Biochemist: A lone tryptophan stands out in the binding site of our target, the flagellar protein FliT. The target sequence is: MTHDALRQQIESLLVAMSDSLDKQRWRRLPALHRRLMMLFAQYRDAAPSPDELADLKARLRDGFAQIIARRQARAGQLQARMEKHRQQQEGRLAYSMVNLVAEQTS

The starting minibinder, 87 residues long, is: SESQRLKVDEEVREAYLAVLEVKLKQIRNKIRYLEAFMAKEGKRDPGSPELRKAARLHASLVRDAREIERTIEGVRRYLRESYARRQ

Folding the sequences together gives this model.
């Protein structure tokens, strides 16, 4: 398998990890992470140049940073909605918020 | 080199750990919201269908939080062992 093919598979796994979080399938993350580490080990064992390795490392760092930023933004949006709903103290809105929390779970 | 390999492995796992921690925080925020709702709704209408739904969701989220906590501890343990080998 070429260095480009391994790199493409690694990129695909980062997308799959982000997608799993978006679809509330976070329980898939450990398996995806394990596969990512296996592919990275294969890439390193294939003896890429120092520049190729540094580039992949930078892309991995950027990919995880984007995942973290996206998750933080979505958590903040939900938290703000929960706080606003609590301050309004309307019973009907409280029921709606329970449903929203349920839809965002898992 | 082996040292460089271990540092990259550690960095990727540290990033993964950060993702897990953000998810755990999100779940804990949902748990706190549900606990406040359940306390208020329990006083208003103890037989409320919404109270029962919230209680089931709360139990599920507590279970999820414990599962993520175990995963986080496993990653932290791996990193501690890896740092020790690099030293």
């Amino acid at each position: 398998m070429t260095h480009d093919a391994l790199r493409q598979q690694i990129e695909s796994l980062l997308v799959a990890m982000s997608d799993s979080l978006d679809k509330q399938r976070w329980r898939r993350l450990p398996a995806l992470h394990r596969r990512l580490m296996m592919l990275f080990a294969q890439y390193r064992d294939a003896a890429p140049s120092p520049d190729e390795l540094a580039d992949l490392k930078a892309r991995l760092r950027d990919g995880f940073a984007q995942i973290i930023a996206r998750r933080q933004a979505r958590a903040g949006q939900l938290q703000a909605r929960m706080e606003k709903h609590r301050q309004q103290q309307e019973g009907r809105l409280a029921y709606s918020m329970v449903n929203l929390v349920a839809e965002q779970t898992s | 080199s082996e040292s460089q390999r271990l540092k990259v492995d550690e960095e990727v796992r540290e990033a993964y750990l950060a993702v897990l921690e953000v998810k755990l925080k999100q779940i804990r925020n949902k748990i706190r919201y549900l606990e406040a709702f359940m306390a208020k709704e329990g006083k208003r209408d103890p037989g409320s269908p919404e109270l029962r739904k919230a209680a089931r969701l709360h139990a599920s989220l507590v279970r999820d939080a414990r599962e993520i906590e175990r995963t986080i501890e496993g990653v932290r343990r791996y990193l501690r062992e890896s740092y020790a080998r690099r030293q």

How do they fit together?

Structural biologist: Every structure and outcome here is computed, not measured. The binder's first helix runs along hydrophobic and basic side chains of FliT, while its second meets the target's Trp26 and C-terminal region. Each trial is compared with the parent sequence, the best design so far.

Biochemist: What happens with leucine in place of Glu50, in the binder's second helix?

Structural biologist: The change is predicted to be neutral and is not kept. Glutamate rests against FliT's Tyr95, and leucine also reaches Ala94 and Val98, to no evident advantage.

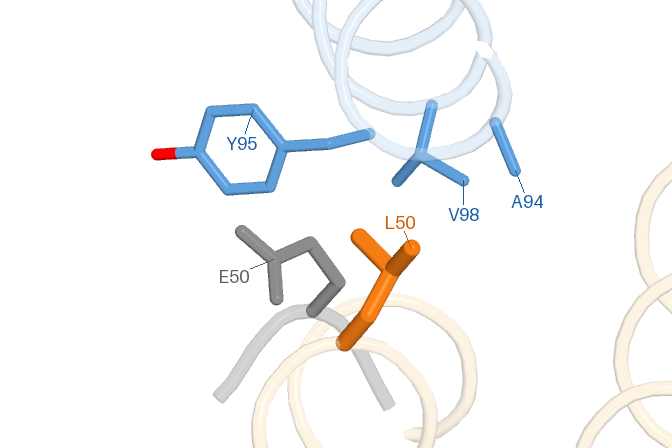
Leucine (orange) in place of Glu50 (gray), with target residues Ala94, Tyr95 and Val98 (blue). In every panel, a dashed line is a polar contact in that particular model; a bond that most other predictions lack is treated as absent in the text.

Biochemist: And aspartate in place of Val8, in the first helix?

Structural biologist: It is predicted to bind far better and becomes the parent sequence. Like valine, aspartate lies against the target's Phe40 and Lys57, but it adds a salt bridge to that lysine, while binder Glu11 loses its own. The new charge pairing probably explains the gain.

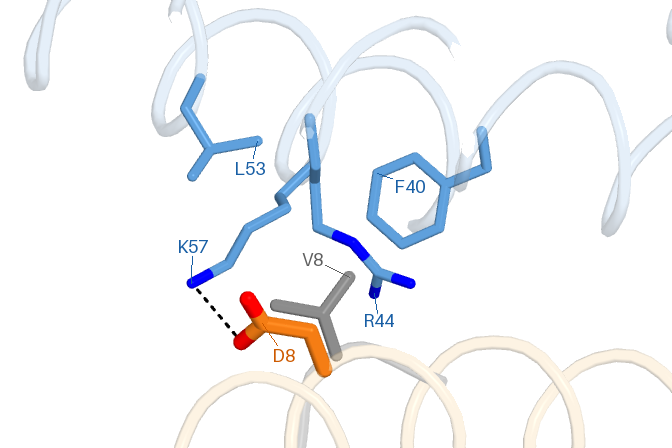
Aspartate in place of Val8, with target Phe40, Arg44 and Lys57.

Biochemist: What about methionine in place of Leu34, further along that helix?

Structural biologist: It ranks about level, so leucine stays. Methionine reaches FliT's Val98 and Val101 where leucine has no lasting contact, but that apparently adds little.

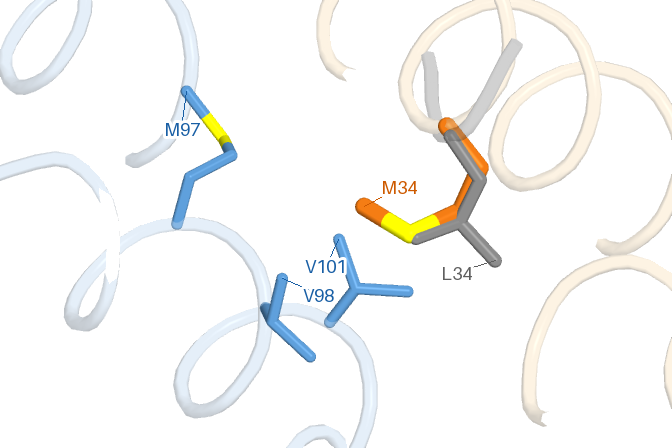
Methionine in place of Leu34, with target Met97, Val98 and Val101.

Biochemist: How about lysine in place of Asp8 together with tyrosine in place of Glu11?

Structural biologist: The pair is predicted to be severely deleterious and is dropped. The variant cannot be placed reliably on FliT, so its contacts are unknown. Turning the partner of target Lys57 positive plausibly causes repulsion, though the tyrosine may share the blame.

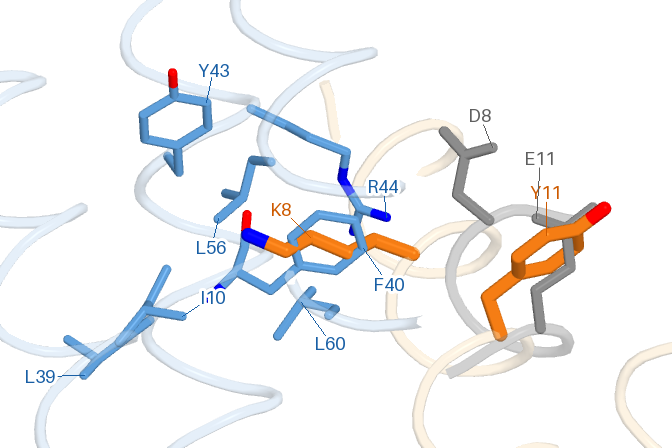
Lysine in place of Asp8 and tyrosine in place of Glu11, overlaid on the parent's pose, with target Phe40, Tyr43 and Arg44.

Biochemist: And serine in place of Val22 with threonine in place of Lys23, midway along the first helix?

Structural biologist: This trial ranks higher, and both changes are carried forward. Valine touches FliT's Arg71 and Gln72, whereas serine touches Ile68. Threonine keeps lysine's contacts with target Leu21 and Trp26 without putting a positive charge near Arg71, whose backbone now hydrogen-bonds to binder Gln26. Less repulsion may help, but neither change is isolated.

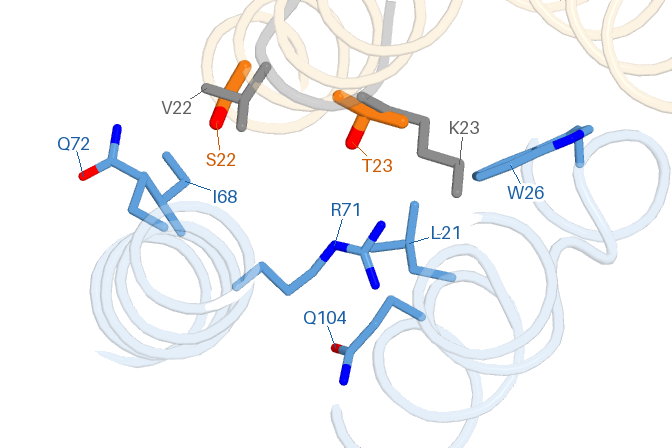
Serine in place of Val22 and threonine in place of Lys23, with target Leu21, Trp26, Ile68 and Arg71.

Biochemist: What does methionine in place of nearby Leu20 do?

Structural biologist: It is predicted to be harmless, but is not adopted. Leucine only grazes FliT's Leu29, and methionine's fuller contact brings no clear benefit.

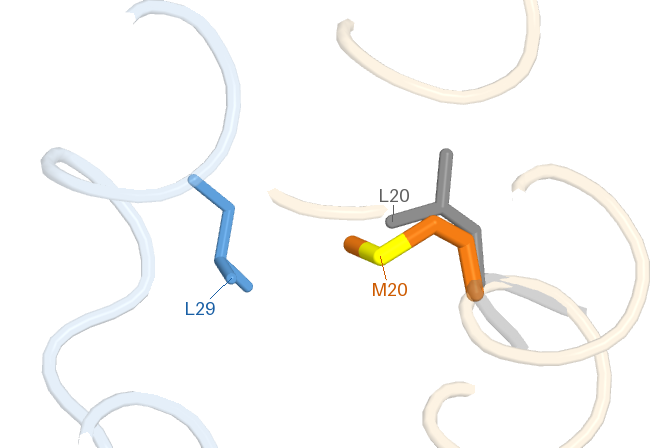
Methionine in place of Leu20, with target Leu29.

Biochemist: And valine in place of Leu57, in the second helix?

Structural biologist: The ranking hardly moves, and the parent sequence stands. The shorter valine keeps target Ala102 but loses Val101. Binder Leu34 picks up that contact, perhaps compensating.

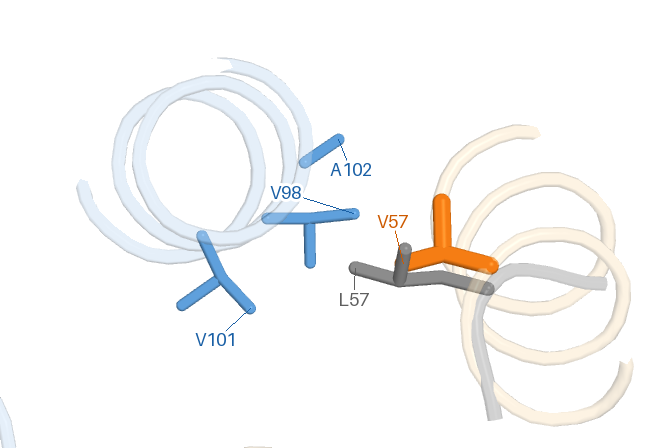
Valine in place of Leu57, with target Val98, Val101 and Ala102.

Biochemist: Back in the first helix, what about methionine in place of Val12?

Structural biologist: That is computed to be unfavorable, so valine stays. Both sit among FliT's Met37, Phe40 and Leu60, and methionine also reaches Leu36. Binder Asp9 and Glu11 lose their salt bridges to target Arg44 and Lys57, although binder Asp8 gains one to that arginine. The longer side chain may crowd this patch and shift its neighbors.

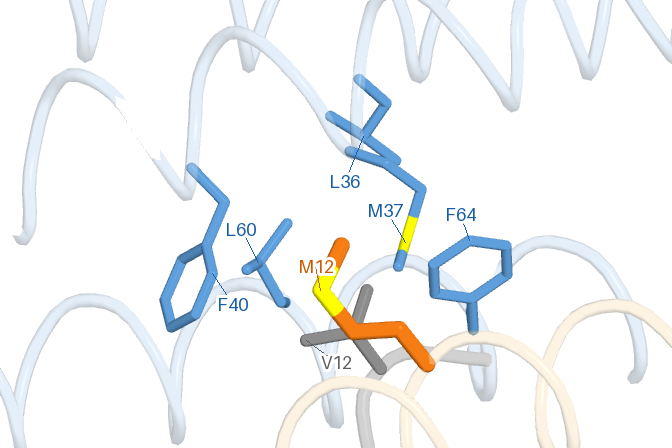
Methionine in place of Val12, with target Leu36, Met37, Phe40 and Leu60.

Biochemist: How does valine in place of Thr23 fare?

Structural biologist: It is predicted to be neutral, and threonine remains. These similarly shaped residues both contact FliT's Leu21 and Trp26, suggesting that the hydroxyl is dispensable.

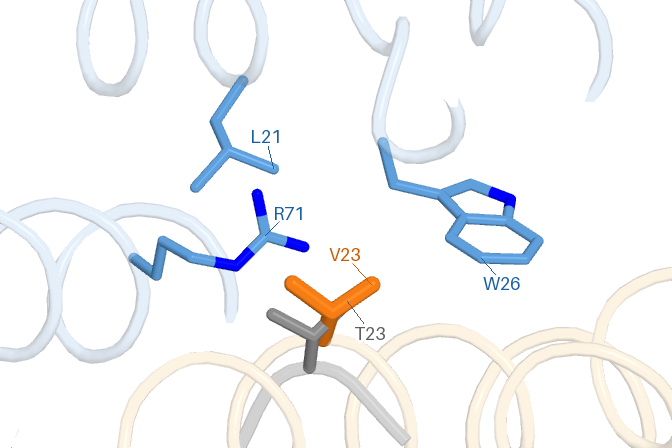
Valine in place of Thr23, with target Leu21, Trp26 and Arg71.

Biochemist: And leucine in place of Lys30, in the same helix?

Structural biologist: This variant is predicted to bind worse and is set aside. Either residue leans on target Val101, so the direct contacts do not explain it. Binder Gln26 does lose its hydrogen bond to the backbone of FliT's Arg71, which might contribute.

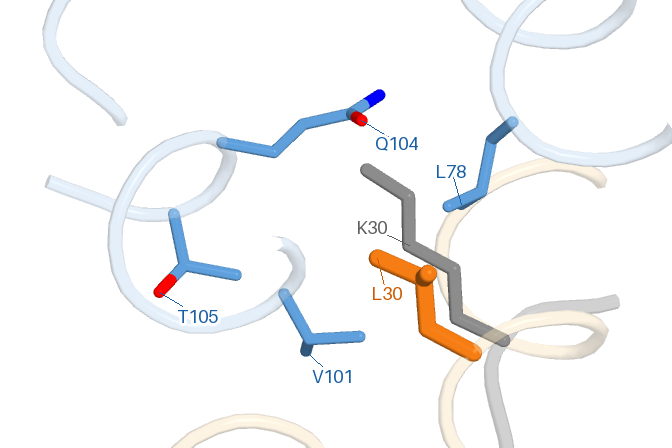
Leucine in place of Lys30, with target Leu78, Val101 and Gln104.

Biochemist: What about glutamate in place of Arg5, near the binder's N-terminus?

Structural biologist: It ranks about the same and is not kept. Arginine sits against the like-charged Arg44 of FliT, while glutamate forms a salt bridge with it. Water may screen these charges enough to blunt the difference.

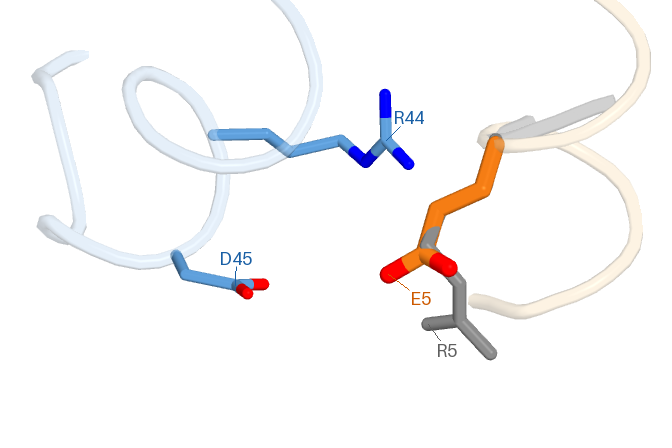
Glutamate in place of Arg5, with target Arg44 and Asp45.

Biochemist: And lysine in place of the binder's own Arg44?

Structural biologist: Predicted binding is essentially unchanged, so arginine stays. Both are positive, and neither makes sustained contact with FliT from this end of the first helix.

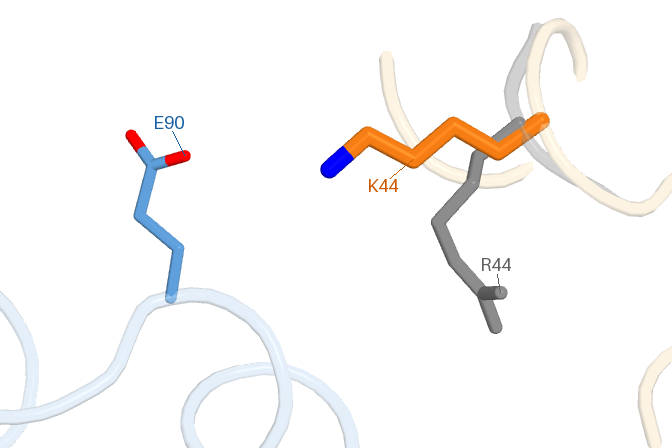
Lysine in place of binder Arg44, with target Glu90.

Biochemist: What of aspartate in place of Glu50 plus asparagine in place of Asp64, both in the second helix?

Structural biologist: Together they are predicted to be neutral, and neither is retained. Aspartate still touches target Tyr95. Asparagine stays against target Trp26 but lacks the hydrogen bond that Asp64 makes to it, so that bond seems inessential.

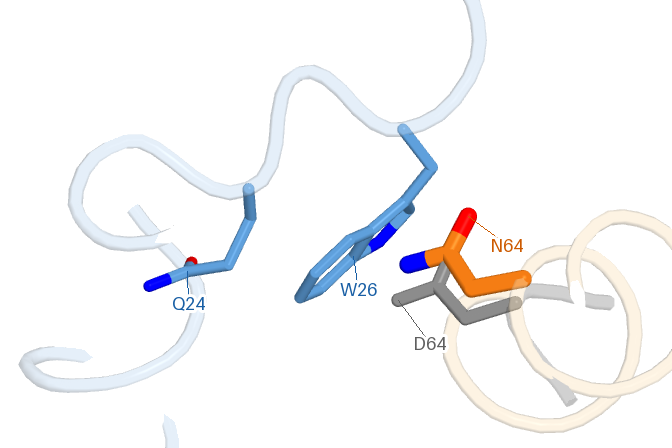
Asparagine in place of Asp64, with target Gln24 and Trp26.

Biochemist: And phenylalanine in place of Tyr33, in the first helix?

Structural biologist: The change is predicted to be harmless, with no gain, so tyrosine remains. Both rings meet FliT's Met82 and Val101, and phenylalanine adds Met97. The ring probably matters more than the hydroxyl.

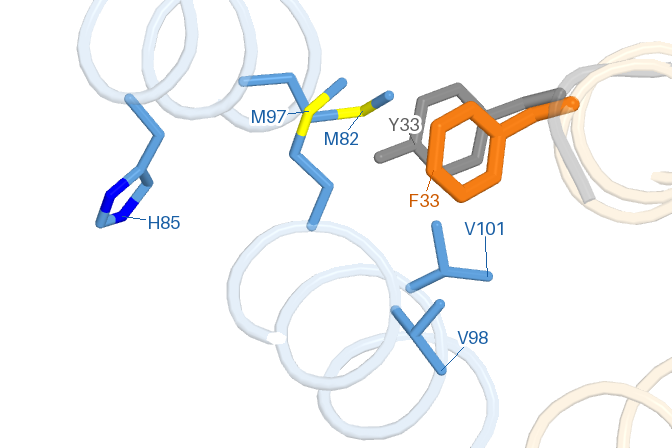
Phenylalanine in place of Tyr33, with target Met82, His85, Met97 and Val101.

Biochemist: How about leucine in place of Thr71, in the second helix?

Structural biologist: It is predicted to be beneficial and joins the parent sequence. Threonine only brushes FliT's Pro30, whereas leucine settles against Leu29 and Pro30, and binder Glu67 gains contact with target Trp26. A larger nonpolar side chain likely covers this hydrophobic patch better.

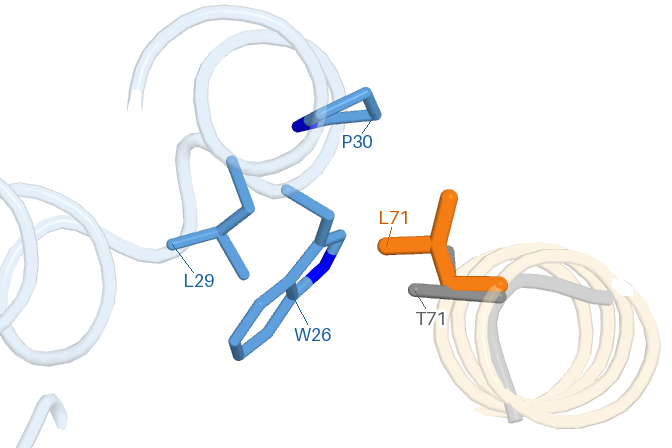
Leucine in place of Thr71, with target Trp26, Leu29 and Pro30.

Biochemist: And leucine in place of Val19, in the first helix?

Structural biologist: The two rank about equally, so valine stays. Leucine keeps the contacts with target Leu21, Phe64 and Ile68 and adds Ile67. This spot appears to accept either size.

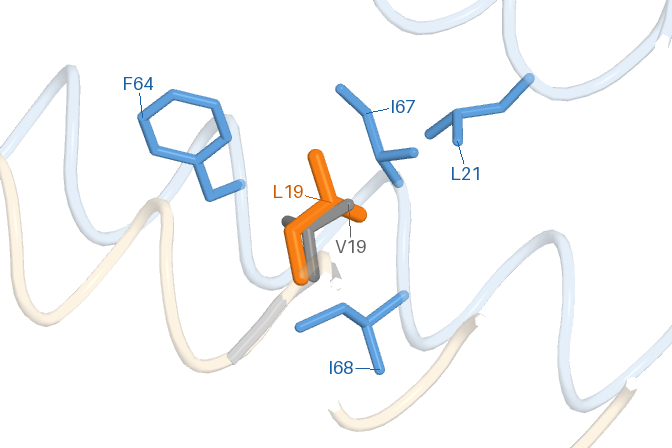
Leucine in place of Val19, with target Leu21, Phe64, Ile67 and Ile68.

Biochemist: Which design ranks highest overall?

Structural biologist: The one carrying Asp8, Ser22, Thr23 and Leu71. It has a confidently modelled interface and is predicted to bind far better than the start: SESQRLKDDEEVREAYLAVLESTLKQIRNKIRYLEAFMAKEGKRDPGSPELRKAARLHASLVRDAREIERLIEGVRRYLRESYARRQ

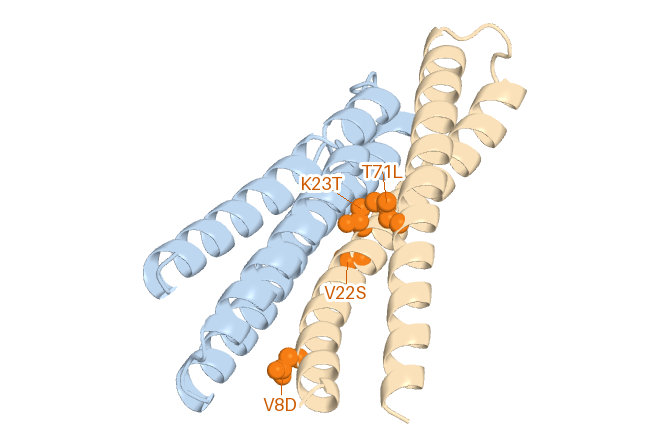
The final complex, with FliT pale blue, the binder pale orange and side chains that differ from the start as orange spheres.

Biochemist: So what does FliT want from a binder?

Structural biologist: The predictions most strongly favor aspartate at binder position 8, facing target Lys57. They also favor a compact valine at 12 and a leucine at 71 to cover target Leu29 and Pro30. Small, uncharged residues at 22 and 23 are favored as a pair, with threonine or valine serving against FliT's Trp26. Binder position 19 accepts valine or leucine, and 33 tyrosine or phenylalanine.

They argue against methionine at 12, leucine in place of Lys30, and lysine at 8 combined with tyrosine at 11. Extra hydrophobic contact from positions 20, 34 or 50 brings no clear predicted gain, so where a contact forms appears to matter more than simply adding one.